The starting design is a 65-residue minibinder that lays two helices against its target, a DUF433 domain-containing protein.

Target sequence: MTVQALKKERTSHPYIVKNKDVCDGSPTIEGTRTRVIDIAIEYEVLGRSPDEIIGSHPHVSLYQIHDALSFYYENRDELDQKIKQDREFITILKGKFPSKMV

Starting design: NKEKRRMLERVKRTYRRIILWVAYDELLRLAKEGKVGAKPTLKEKDEAEKGAKEWIDEVIRALEQ

Backbone model:
């Protein structure tokens, strides 16, 4: 049995998959290393349109971006909690490694 | 040491998200200072991401020492 055959998990969203070898099993757009949570932050936090998001994700289409956003909103409580955990970690990093970006 | 290695692993796992959040914090600061409008341009967003990437790359190098 190949390791690849056991790694991929289908989700309820046609273009979103989980694979242990891809971003530690985080939900990604199938065939890419583009994480759903990254797209969610670009859209909700940075205010990027789907067209602008494609500019930084060369193998991703508009319908895949919208599928990822749909997955994010369906799983929002869990994904927002990961985002909050990241914010705490970033605060720790900035305290240990001062940013020139002040 | 073990703590540096754990921190480095977490930075690598969350690399893109760290960049996006640090860029957001920079754009918010610039907006409060009147240097960027309420809706930053794509160029301004890309510059903030570039600066954030430069910083986290320095953090990674420091953690690898």

Helix 1 of the binder supplies most of the interface. Its M7, V11 and I18 meet a hydrophobic stretch of target helix around F89, I90 and L93, while its L20, W21 and Y24 cover a patch formed by target I41, V45 and L46. Helix 2 brings K45, D46 and E49 to the target loop at G47 and R48, then gathers W55, V59, A62 and L63 around target F97. All structures and outcomes described here are computed predictions, untested by experiment.

Each round makes one mutation in the incumbent, the best design so far, and compares the two.

## Round 1: L63M

L63M is evaluated for its effect on binding, and the prediction is neutral. Near the end of helix 2, binder L63 rests against target F97, and methionine does the same. The two side chains are hydrophobic and similar in size, which probably makes them interchangeable here. The starting design remains the incumbent.

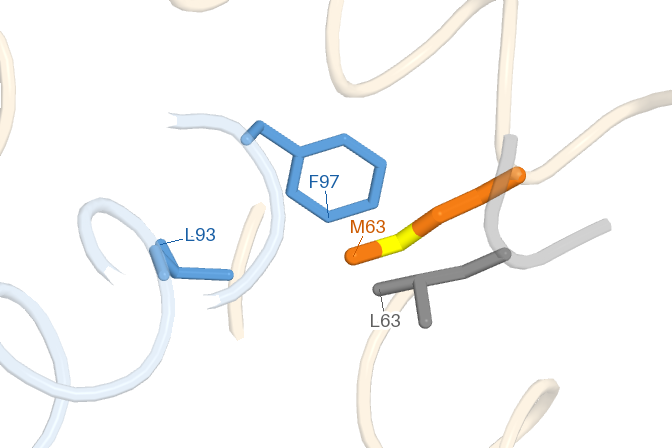
L63M is shown with the old side chain in gray, the new one in orange, and target L93 and F97 in blue. Each close-up shows one of several predicted models, with close polar atoms joined by dashes; the discussion ignores those that don't recur across predictions.

## Round 2: W55Y

For predicted binding, W55Y is beneficial. On helix 2, the tryptophan touches target L93, K94 and S99 and hydrogen bonds to the backbone of F97. Tyrosine keeps that bond and the S99 contact, and now lies against F97 itself. Elsewhere, binder E3 gains a salt bridge with target K96. The smaller ring may fit this loop better while still offering a hydrogen bond donor. W55Y is carried forward.

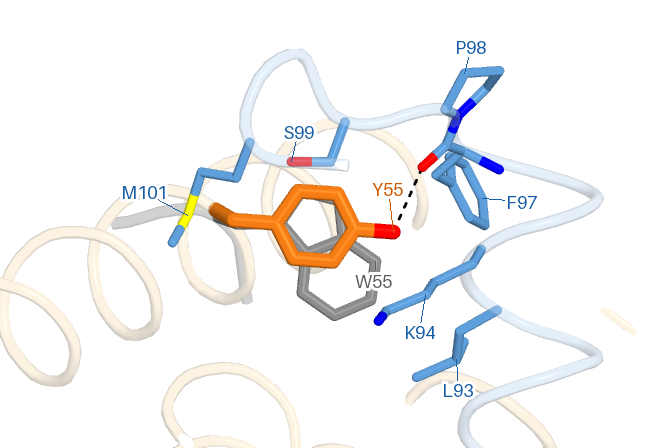
W55Y is shown among target L93, K94, F97, P98, S99 and M101.

## Round 3: A52W

Relative to the incumbent, A52W reduces predicted binding. The alanine on helix 2 only grazes target M101, whereas tryptophan reaches target S99. Helix 1 meanwhile loses contacts, including the hydrogen bond from binder R10 to the backbone of target Q85. The added bulk may nudge the binder out of its seat. Alanine stays.

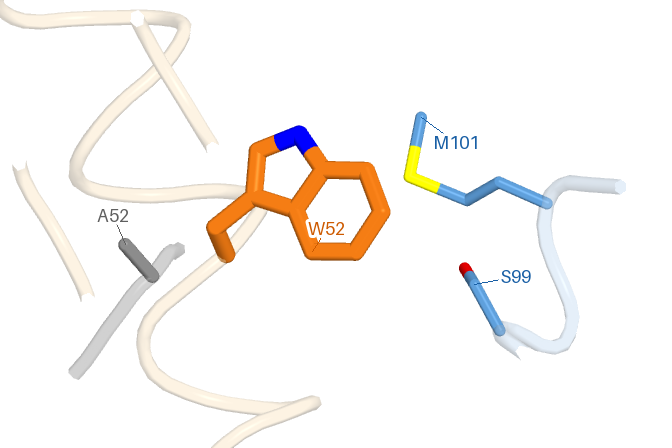
A52W is shown beside target S99 and M101.

## Round 4: L63Y

When L63Y is assessed for binding, the computed call is neutral. Tyrosine meets target F97 as leucine does. On helix 1, I18 gains contact with target F89, while M7 loses target L93 and K96. As with methionine, the position appears tolerant, with no evident reward for an aromatic ring. Leucine is retained.

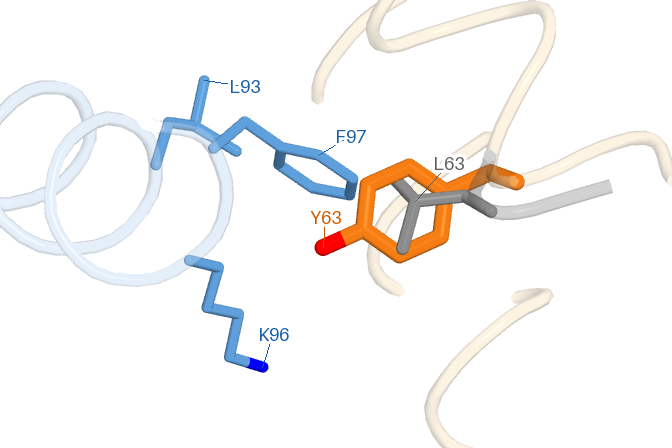
L63Y is shown with target L93, K96 and F97.

## Round 5: R17K

For modelled binding, R17K is detrimental. On helix 1, the arginine forms a salt bridge with target D86 and lies along I37, I41 and K82, close to the like-charged R35. Lysine preserves the bridge and the I37 contact but gives up I41 and K82. Positive charge alone seems insufficient, and arginine's longer reach and broad guanidinium group may matter too. The incumbent stands.

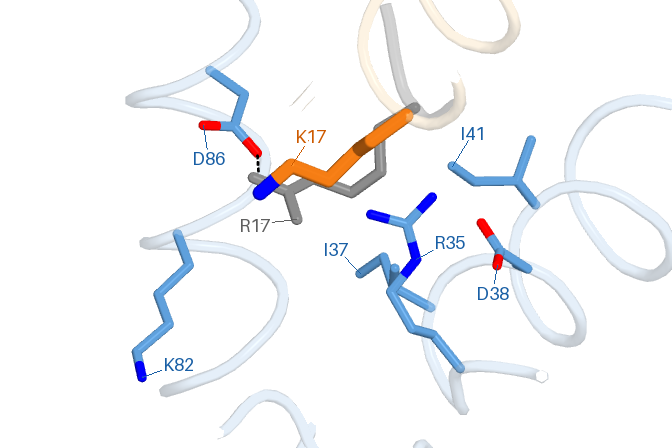
R17K is shown among target R35, I37, D38, I41, K82 and D86.

## Round 6: E49Y

The E49Y variant is predicted to bind less well than the incumbent. The glutamate on helix 2 forms a salt bridge with target R48, which tyrosine scarcely reaches. Binder R16 picks up hydrogen bonds to target S56 and H57, but these apparently do not repay the loss of the charge pair. Glutamate is kept.

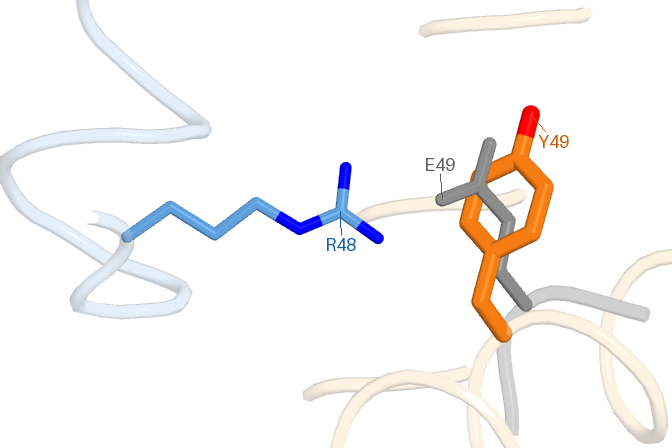
E49Y is shown next to target R48.

## Round 7: V11Y

V11Y is evaluated for binding, and the prediction is strongly unfavorable. Both side chains contact target F89 and L93 from helix 1. With tyrosine present, however, binder M7, one turn away, loses target F89, L93 and K96 and meets F97 instead. The likely reading is that a large ring cannot fit where the compact valine sits without shifting the binder. Valine stays.

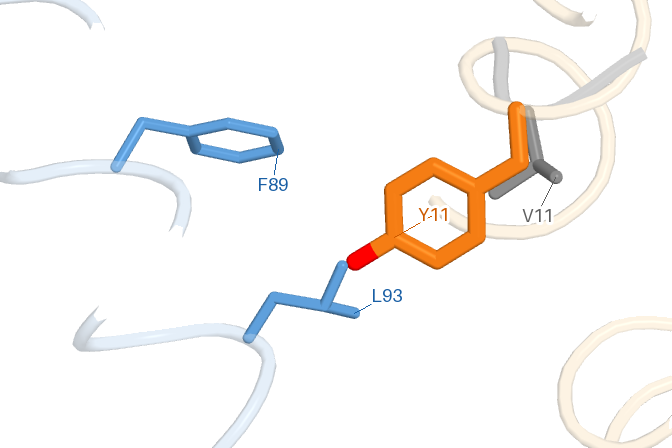
V11Y is shown with target F89 and L93, with the old binder superimposed on the new pose.

## Round 8: W21L

For predicted binding, W21L is highly beneficial. In the middle of the helix 1 interface, tryptophan touches target I41, V45, I83, D86 and R87. Leucine keeps I41, I83 and R87, drops V45 and D86, and adds I90. Binder I18 also regains target F89, and binder Y55 gains a hydrogen bond to the backbone of target L93. A smaller, branched side chain plausibly nests better among the isoleucines and lets the neighboring surfaces settle together. W21L joins W55Y in the incumbent.

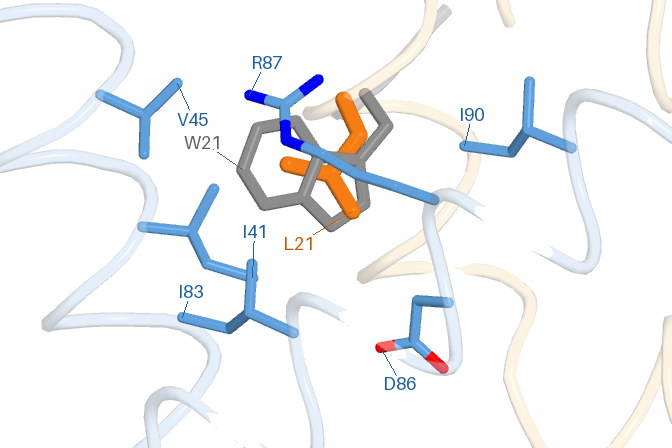
W21L is shown among target I41, V45, I83, D86, R87 and I90.

## Round 9: Y24L

Compared with the incumbent, Y24L sharply reduces modelled binding. Either residue contacts target V45 from helix 1, and the only loss elsewhere is the packing of binder R17 against target D86. The contacts do not explain so large a drop, although a flat ring may cover this surface better than leucine does. Tyrosine is retained.

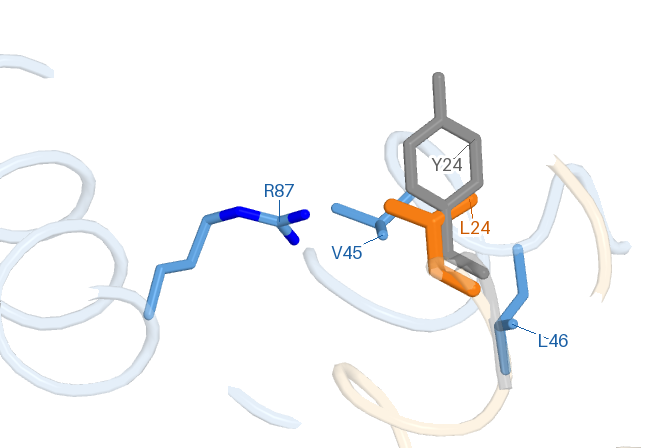
Y24L is shown beside target V45, L46 and R87.

## Round 10: L21Y

L21Y is assessed for its effect on binding, and the computed call is strongly unfavorable. Tyrosine reaches every target residue that leucine does and adds V45. Its neighbors on the binder suffer, however: R17, I18 and V22 lose packing against target D86, F89 and I90, respectively. The ring probably props helix 1 away from the target. Leucine stays.

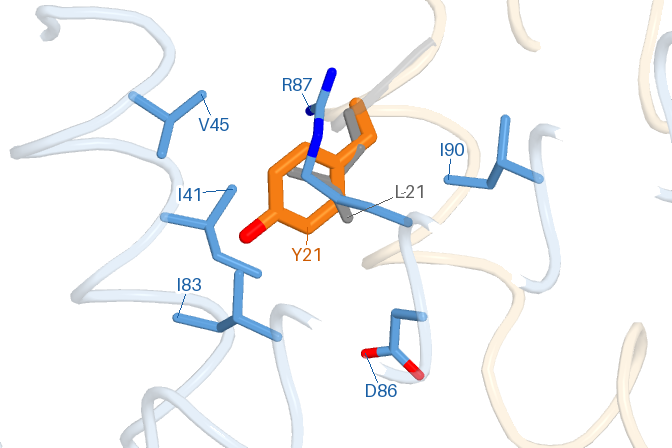
L21Y is shown with target I41, V45, I83, D86, R87 and I90.

## Round 11: R17M

For expected binding, R17M is severely detrimental. Methionine preserves the packing against target I37, I41 and D86 and removes the like charge near target R35, but it cannot form the salt bridge with D86. A new bridge from binder R10 to that aspartate does not rescue the design. Taken with R17K, this suggests that the site needs both the charge and the shape of arginine, which is kept.

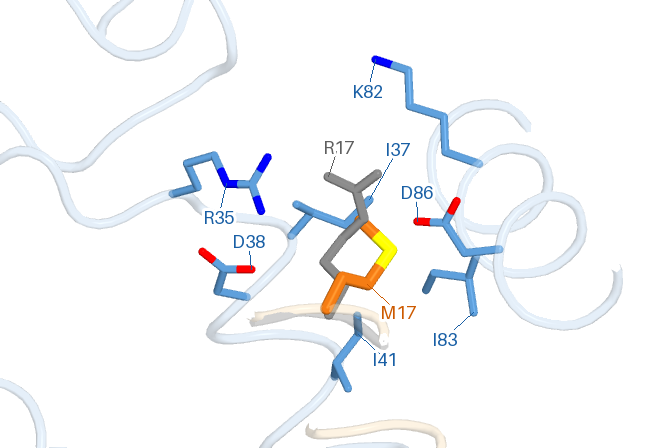
R17M is shown among target R35, I37, D38, I41, K82, I83 and D86.

## Round 12: L20F

The L20F variant weakens predicted binding relative to the incumbent. Leucine on helix 1 sits against target I41, E42 and L46, and phenylalanine loses L46. One turn away, binder R16 switches its salt bridge from target E42 to D38. The rigid ring seems to fit less well and to disturb the adjacent charges. The incumbent is unchanged.

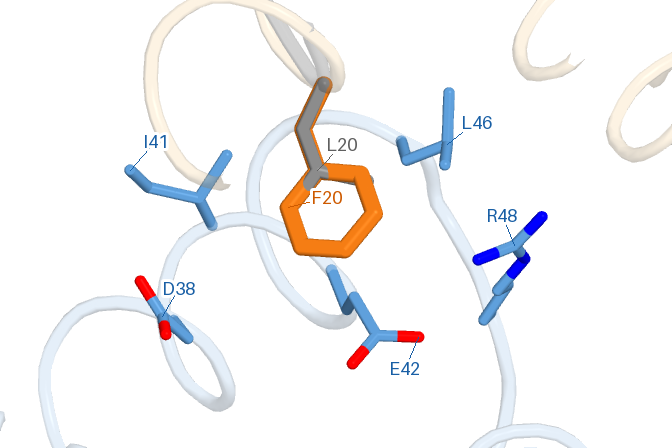
L20F is shown with target D38, I41, E42, L46 and R48.

## Round 13: L21F

When L21F is evaluated for binding, the prediction is strongly unfavorable. Phenylalanine adds target V45 and D86 to leucine's contacts, but binder I18, L20 and V22 lose target F89, L46 and I90, respectively. Tryptophan, tyrosine and phenylalanine all rank far below leucine, which points to aromatic bulk as the problem. A side chain can touch more of the target and still leave the whole interface poorer. Leucine is retained.

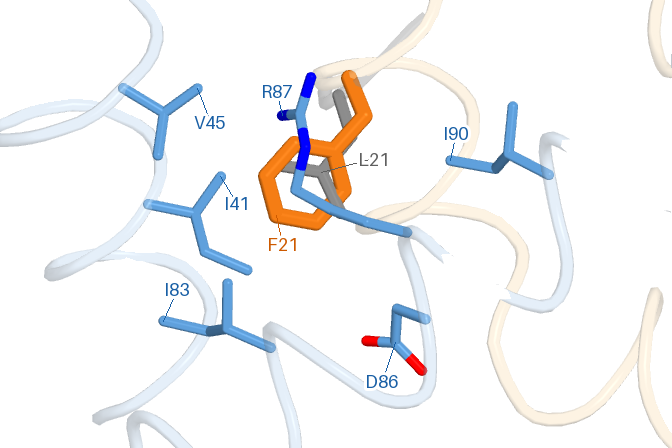
L21F is shown among target I41, V45, I83, D86, R87 and I90.

## Round 14: A62F

For computed binding, A62F is neutral. Alanine near the end of helix 2 already touches target F97, and phenylalanine finds no further partner, although binder L21 gains target V45. As at neighboring position 63, there seems to be room for a ring but little use for one. Alanine stays.

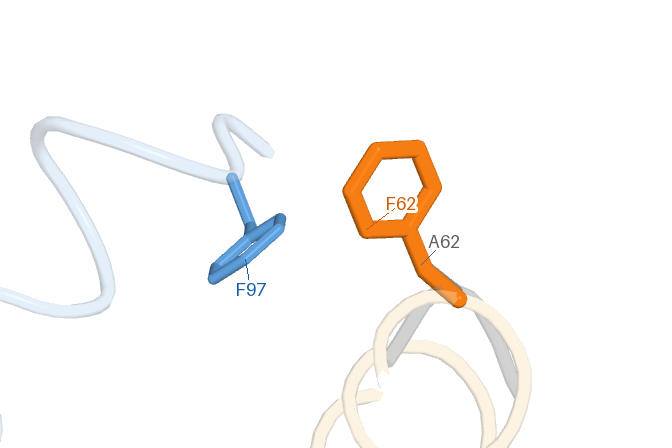
A62F is shown next to target F97.

## Round 15: K45I

Relative to the incumbent, K45I greatly reduces predicted binding. The lysine extends from helix 2 to hydrogen bond with the backbone of target L46 and G47, where a helix gives way to a loop. Isoleucine is shorter, has no side-chain donor, and only brushes target L46 and R48. Carbonyls exposed at a helix end welcome a positive donor, so leaving them unpaired is the probable cost. Lysine is kept.

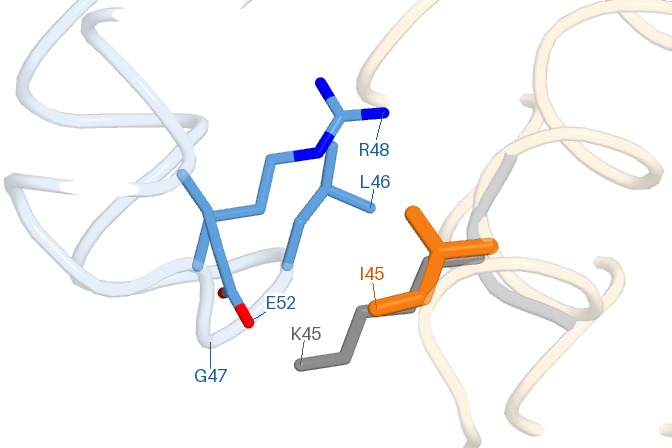
K45I is shown with target L46, G47, R48 and E52.

## Round 16: E26I

E26I is assessed for binding, and the modelled call is favorable. Late in helix 1, glutamate lies against target M101, whereas isoleucine meets V102. Binder R10 regains its hydrogen bond to the backbone of target Q85, and binder I18 and L20 pick up target D86 and D38, though binder K45 loses its bond to target L46. A nonpolar side chain probably suits the target's hydrophobic tail better than a carboxylate does. E26I is carried forward.

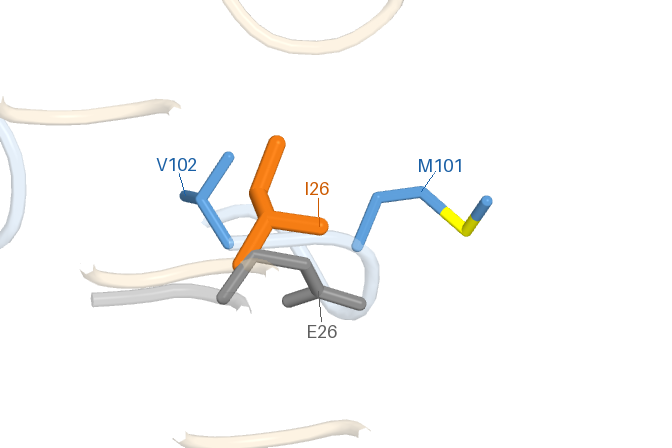
E26I is shown beside target M101 and V102.

## Round 17: Y24W

For predicted binding, Y24W is neutral. Tryptophan keeps the contact with target V45 and extends to L46. Binder K45 recovers its hydrogen bond to the backbone of target L46 but loses a salt bridge with target E52, so the changes may cancel. Set beside Y24L, the result suggests that this position needs an aromatic face and accepts either ring. Tyrosine stays.

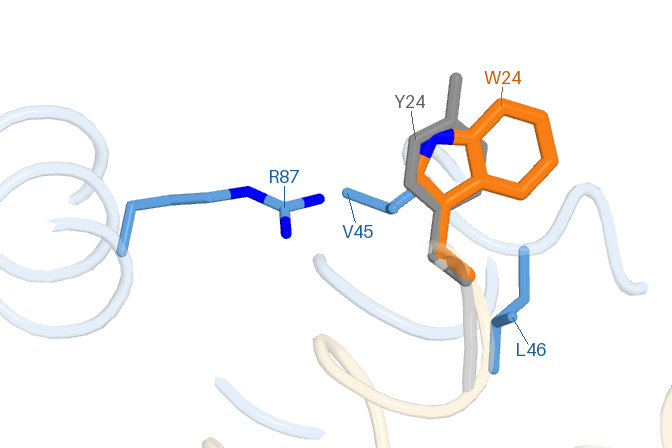
Y24W is shown with target V45, L46 and R87.

## What the target wants from a binder

The best design of the series is W21L+E26I+W55Y. It ranks far above the start in predicted binding, and its interface is modelled with confidence.

Final design: NKEKRRMLERVKRTYRRIILLVAYDILLRLAKEGKVGAKPTLKEKDEAEKGAKEYIDEVIRALEQ

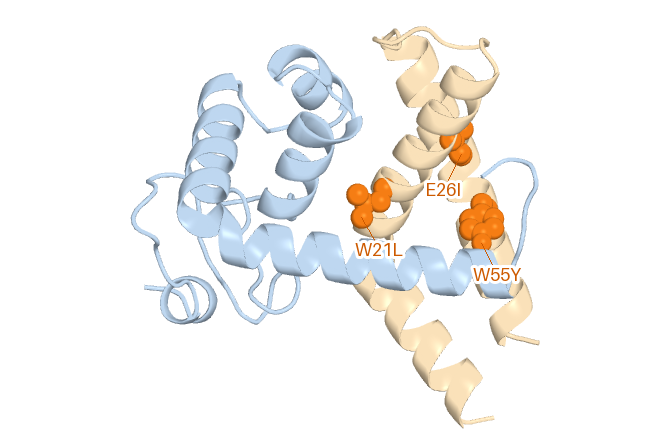
The final complex is shown with the target in pale blue, the binder in pale orange, and the side chains of W21L+E26I+W55Y as orange spheres.

The predictions favor a binder whose helix 1 presents closely fitting aliphatic side chains: valine at 11 against target F89 and L93, leucine at 20 against target I41 and L46, leucine at 21 among target I41, I83 and I90, and isoleucine at 26 beside target V102. Aromatic rings suit binder position 24, where tyrosine or tryptophan covers target V45, and position 55, where tyrosine is preferred to tryptophan and hydrogen bonds to the target backbone.

Around this core, they favor specific polar partners: arginine at binder position 17 for target D86, lysine at 45 for the backbone around target G47, and glutamate at 49 for target R48. Binder positions 62 and 63 tolerate the substitutions tried, without gain. The changes to avoid, on these predictions, are removing those charges, shortening arginine 17 to lysine, trading the ring at 24 for leucine, and placing aromatic bulk at binder positions 11, 20, 21 or 52.